# A minibinder against a Polymorphobacter BLUF domain-containing protein

The starting design was an 89-residue minibinder that lay against its target, a BLUF domain-containing protein from Polymorphobacter, using two helices and the loop between them. All structures and changes in binding described here were computed, not measured.

Target sequence: MIQLAYRSTSIVDDGSSTFFITLAEIFEKSLINNAKRKITGVLAFNSGRFVQILEGAASDVDPMLATITTDRRHSGIHIMSRQSVGARSFGAWSMAFVGGGTSAGTIMNLLAECDPSSDAYRTAIGGLAKCIG

Starting design: SRGIRHIRRMLRLVQFAHFQGEDFLAKILKAIIEVMIELAKEKGDEEALRELREAARELRELKEGGSLSYDSLYEINRRLQRIFDRMVA

On binder helix 1, H6, M10, L13 and F16 covered a helical stretch of the target from F20 to F27, while binder R9 and R12 formed salt bridges with its glutamates. The binder loop made backbone hydrogen bonds to the target strand carrying F97 and G99. On binder helix 2, F24, K27, I28 and A31 gathered around target F20. Each mutant was built on and compared with the baseline, the best design so far.

## 1. L13F/F24L

This pair of binder changes was predicted to be tolerated, with no clear gain, and was not kept. F13 touched the same residues as the leucine: target L23, A24, F27 and F97. The smaller L24 retained target F20 and F97 but no longer reached L23 or F45.

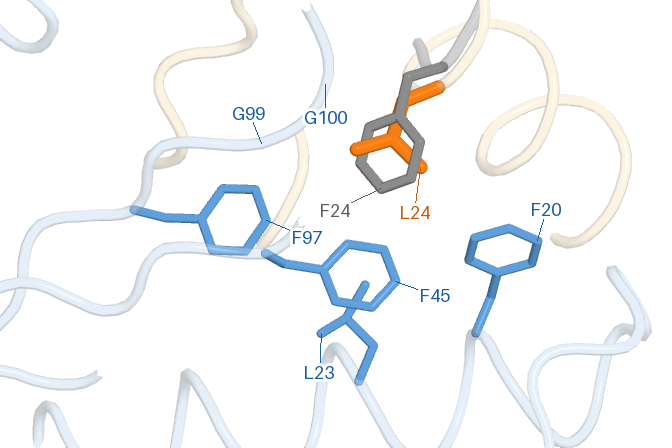
Binder F24L near target F20, L23, F45 and F97, with the old side chain gray, the new one orange and target residues blue. The close-ups each come from a single predicted structure, whose polar contacts are dashed; only those that persist from model to model count as bonds in the text.

## 2. Q20E/F24I

Predicted binding was weaker. Binder position 20 lost its backbone hydrogen bonds to target G99 and G101, and position 24 lost target L23, F97 and G100. Either a looser loop or the poorer reach of isoleucine could have been responsible.

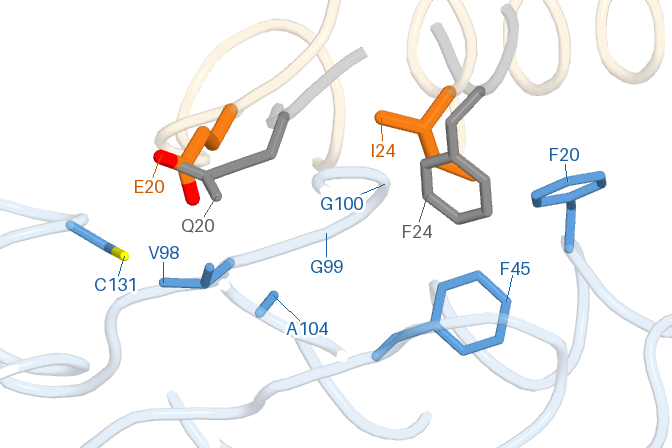
Binder Q20E and F24I with target F20, F45, G99 and C131.

## 3. R9L/I28G

The mutant scored below the baseline. Leucine could not reproduce the salt bridges from binder R9 to target E25 and E28, although binder R5 picked up E25. Glycine left position 28 scarcely in contact with target F20 and may also have destabilized helix 2.

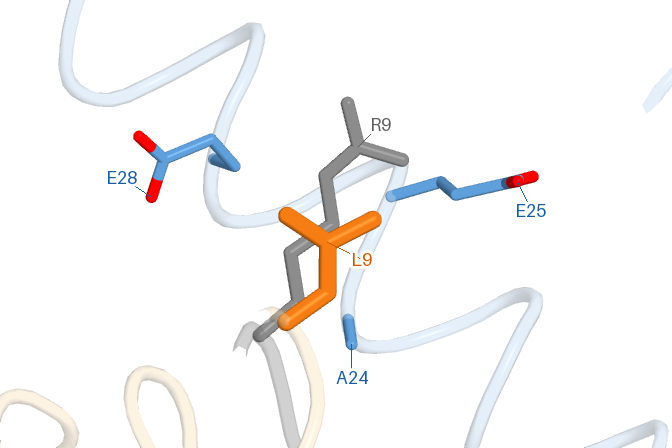
Binder R9L beside target A24, E25 and E28.

## 4. H6L/H18W

By the model, this mutant was far less likely to bind. L6 still rested on target I21. Binder H18 had hydrogen-bonded to the backbone of target F97 and I132, whereas tryptophan found no stable contact. The cost could not be assigned to either change alone.

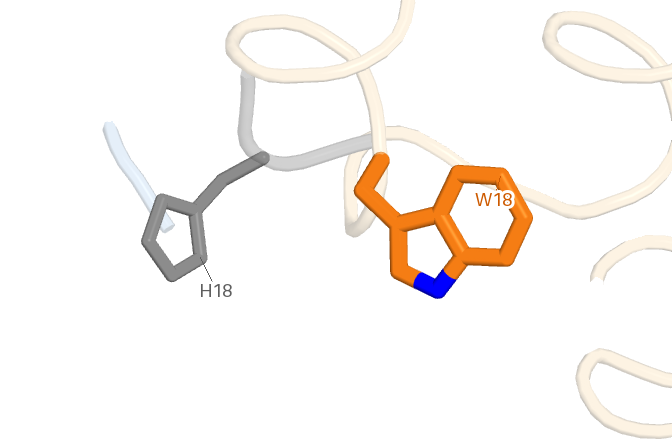
Binder H18W, with the old binder laid onto the new pose and no target residue near enough to draw.

## 5. R9K/F19H

These changes were predicted to be damaging. Lysine stayed against target E25 and E28 but lost both salt bridges and lay near the like-charged target R73, suggesting that positive charge alone could not replace arginine. Binder position 19 also lost its packing against target F97.

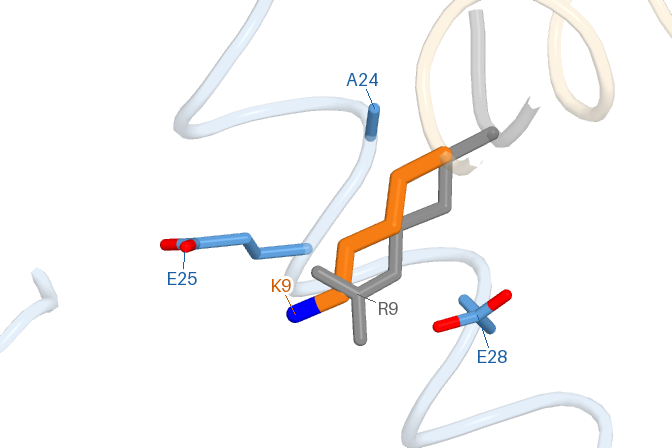
Binder R9K with target A24, E25 and E28.

## 6. R9Y/L13E

The mutant scored far below the baseline. It could not be placed reliably on the target, so its contacts were unknown. Plausibly, removing the arginine's salt bridges and putting a carboxylate into the hydrophobic patch around target F27 and F97 disrupted the interface.

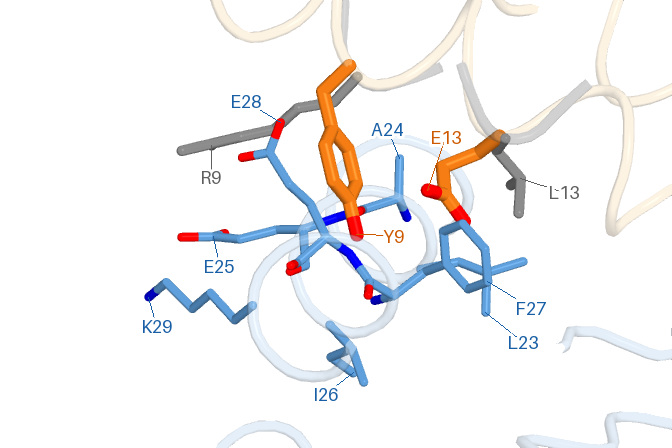
Binder R9Y and L13E laid onto the earlier design's pose, near target L23, E25, F27 and E28.

## 7. L13F/I28A

Predicted binding was stronger, and this mutant became the baseline. Both positions kept their target partners. Elsewhere, binder K27 gained a salt bridge to target D14, binder F24 reached target F19 and binder V35 reached target I21, while binder F19 left target F97. Alanine may have let helix 2 settle closer while preserving the contact with target F20 that glycine had nearly lost.

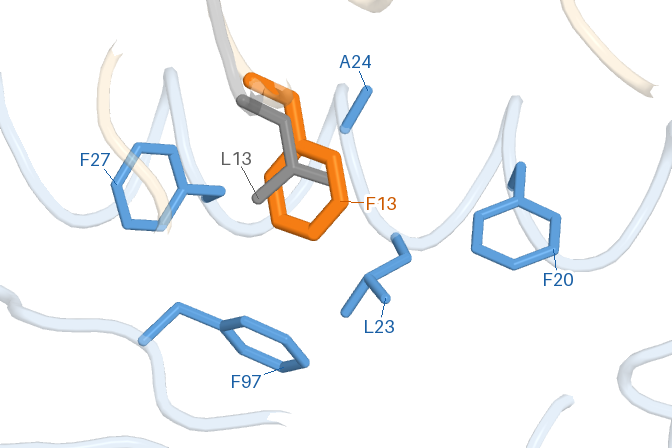
Binder L13F among target F20, L23, A24, F27 and F97.

## 8. F24M/K27Y

The model rated this mutant less likely to bind. Methionine lost the ring's contacts with target F19 and G100, and tyrosine kept target F20 but gave up the salt bridge to D14. The hydrogen bond from binder E34 to target S17 also disappeared.

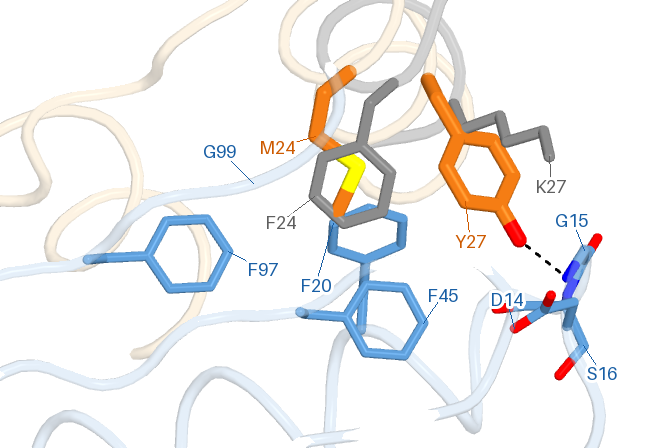
Binder F24M and K27Y with target D14, F20, F45 and F97.

## 9. H18Y/F19K

The pair was predicted to be advantageous and was carried forward. Neither new residue held a steady target contact, and the hydrogen bonds of binder H18 were gone. Binder F16 gained target L31, and binder Q20 gained target F97 while rearranging its hydrogen bonds, but binder R9 lost its salt bridge to target E25. These contacts did not clearly explain the improvement.

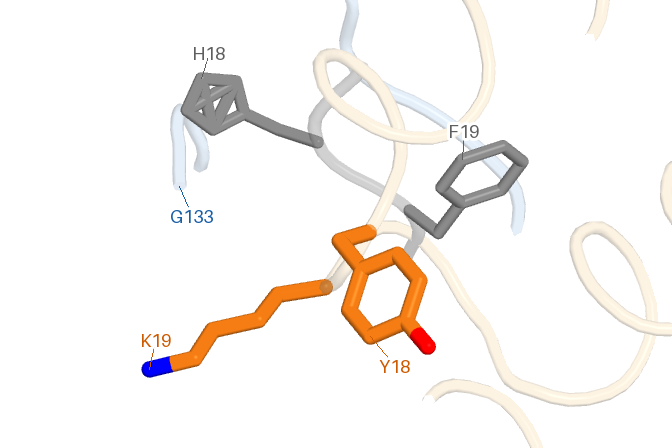
Binder H18Y and F19K near target G133, with the old binder laid onto the new pose.

## 10. A17V/K30Q

This mutant scored below the new baseline. Valine touched target F97 as alanine had, and glutamine gave up only a glancing contact with target G15. The contacts offered no clear cause.

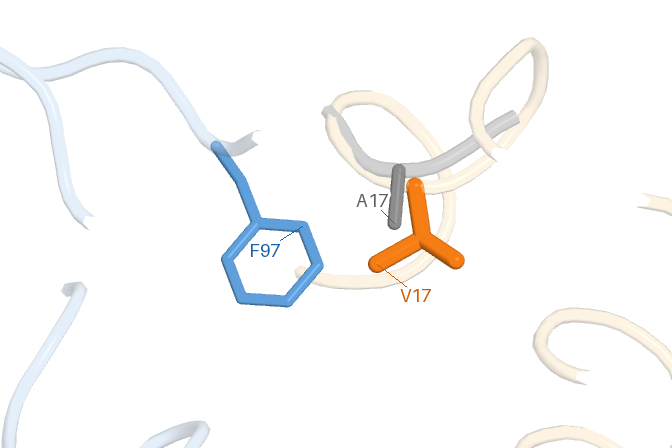
Binder A17V beside target F97.

## 11. H6R/F13L

Predicted binding was much weaker. Both positions kept their partners, although binder Q20 lost a backbone hydrogen bond to target G100. Since L13 had served in the starting design, suspicion fell on the long, charged arginine against hydrophobic target I21, but that change was not isolated.

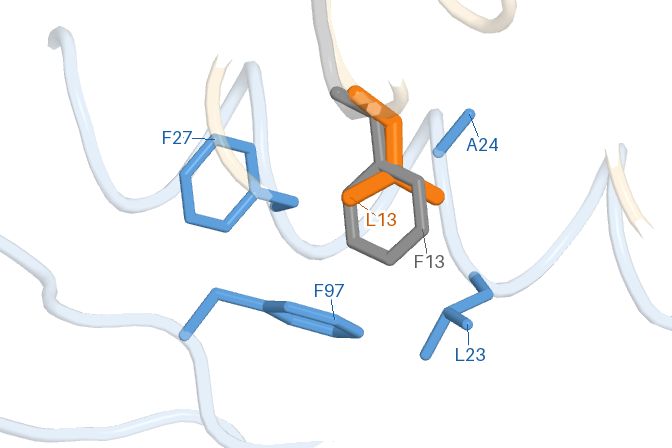
Binder F13L with target L23, A24, F27 and F97.

## 12. F13L/Y18N/Q20M/G21S

By the model, this mutant was more likely to bind, and all four changes entered the baseline. N18 packed against target A96 and I132 and hydrogen-bonded to the backbone of F97. Binder K19 now paired its backbone with target F97 and G99, and binder S21 with target G99. M20 gave up the glutamine's hydrogen bonds and kept only target F97, while L13 retained the phenylalanine's partners. Better pairing of the loop with the target strand was a likely source of the gain.

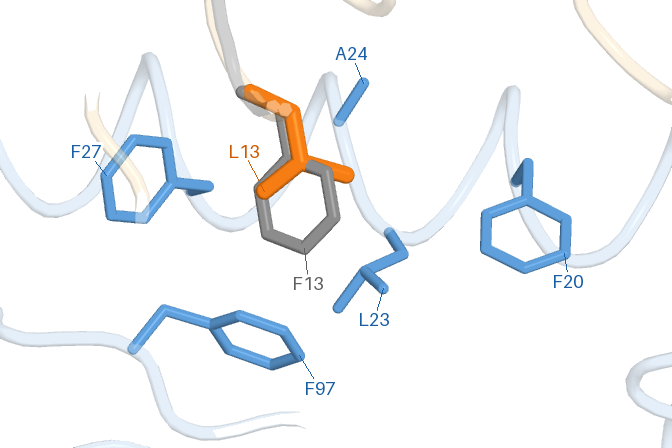
Binder F13L among target F20, L23, A24, F27 and F97.

## 13. H6F/N18V

The changes were predicted to be severely damaging. F6 added target F20 to its contact with I21, but valine only grazed target F97, losing the asparagine's packing and hydrogen bonds. Because Y18 had done well without such contacts, replacing H6 may also have mattered.

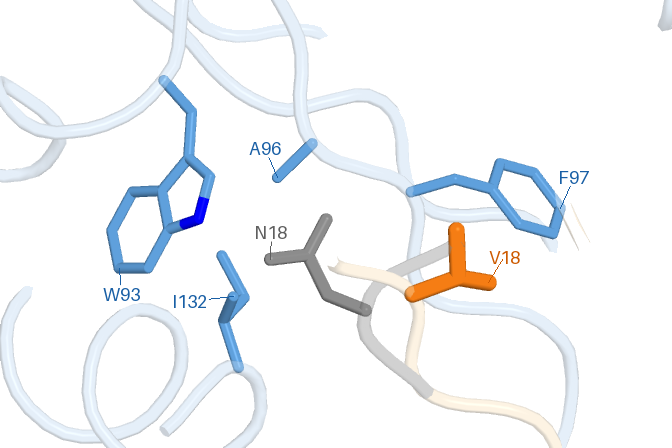
Binder N18V with target W93, A96, F97 and I132.

## 14. A17F/K19E/F24M/K27P

This combination scored far below the baseline. F17 and E19 preserved the existing strand contacts, but M24 lost target F19 and L23, and P27 lost the salt bridge to target D14. Proline, which lacks a backbone NH, may also have distorted helix 2.

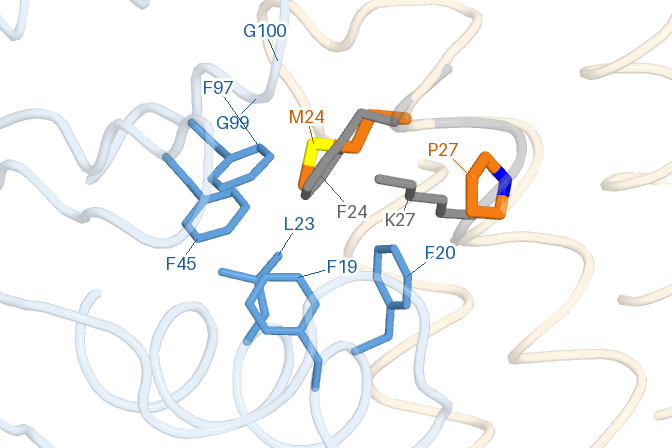
Binder F24M and K27P near target F19, F20, L23, F45 and F97.

## 15. A31I/E34N

Binding was predicted to weaken. Isoleucine added contacts with target G15 and S16, while the shorter N34 lost the hydrogen bond to target S17. Binder F24 left target L23 and binder V35 left target I21, as though the added bulk had nudged helix 2 away.

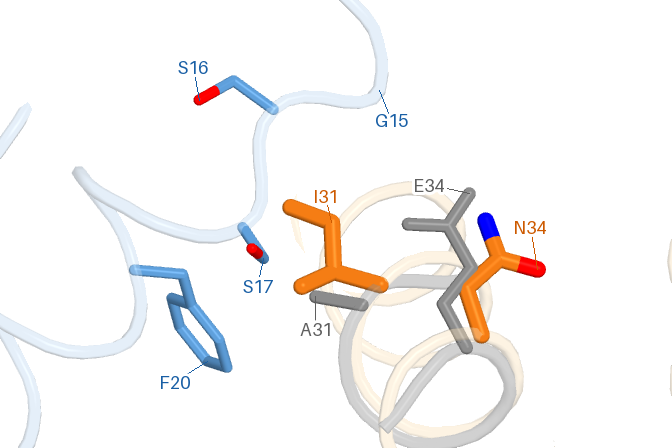
Binder A31I and E34N with target G15, S16, S17 and F20.

## 16. N18H/K19D

The model found this mutant much less likely to bind. Histidine added target W93, but each changed position lost a hydrogen bond to target F97. Weaker strand pairing or the charge reversal at binder position 19 may have contributed.

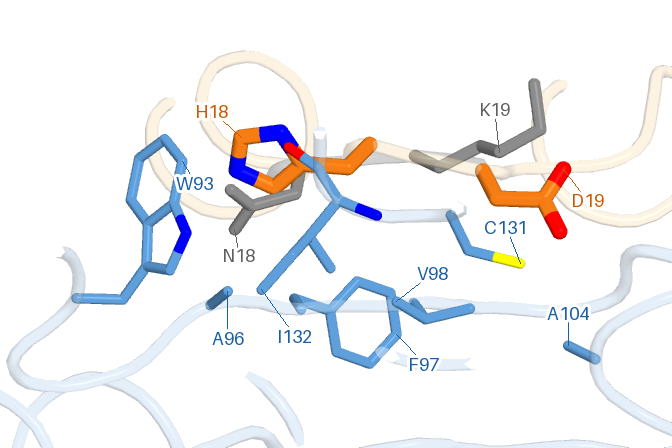
Binder N18H and K19D near target W93, A96, F97, V98 and I132.

## 17. N18Q/M36Q

Predicted binding was essentially unchanged, and the baseline stayed. Q18 preserved the asparagine's packing and hydrogen bonds and added target W93, suggesting that either amide suited the site. Binder position 36 had no lasting target contact before or after.

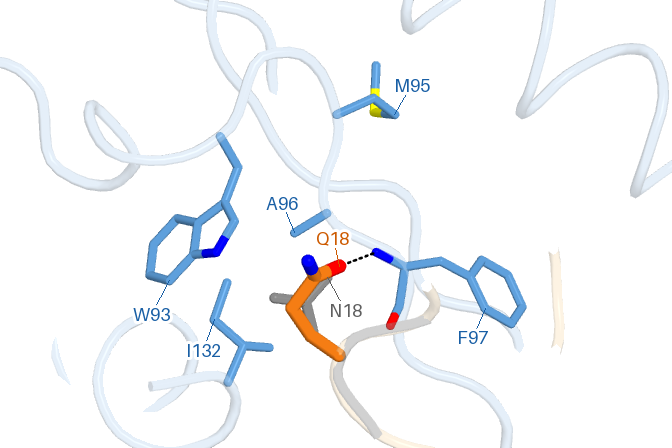
Binder N18Q with target W93, M95, A96, F97 and I132.

## The final design and what the target favors

The best design was mutant 12, which differed from the start by H18N/F19K/Q20M/G21S/I28A. Its predicted binding was far stronger than the starting design's, and its interface was modelled with confidence.

Final design: SRGIRHIRRMLRLVQFANKMSEDFLAKALKAIIEVMIELAKEKGDEEALRELREAARELRELKEGGSLSYDSLYEINRRLQRIFDRMVA

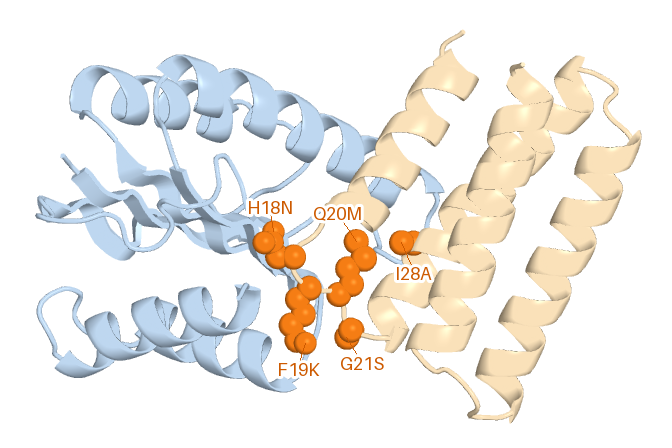
The final complex, with the target pale blue, the binder pale orange and side chains that differ from the start as orange spheres.

Every mutant combined changes, so preferences at single positions remained inferences. The predictions favored hydrophobic cover over target F20, L23, F27 and F97, supplied by binder M10, leucine or phenylalanine at 13, and phenylalanine at 24, where leucine was tolerated alongside L13F. They favored alanine at binder 17, 28 and 31, and a loop paired with the backbone of target F97 and G99, with an amide side chain at binder 18 and lysine at 19. Around this core, binder R9, K27 and E34 supplied polar partners for target E28, D14 and S17, respectively.

The predictions disfavored every mutant that replaced binder H6 or R9, although the contacts did not explain the apparent need for histidine. They also ran against mutants with an acidic residue at binder 13, 19 or 20, extra bulk at 17 or 31, or glycine or proline on the contact face of helix 2.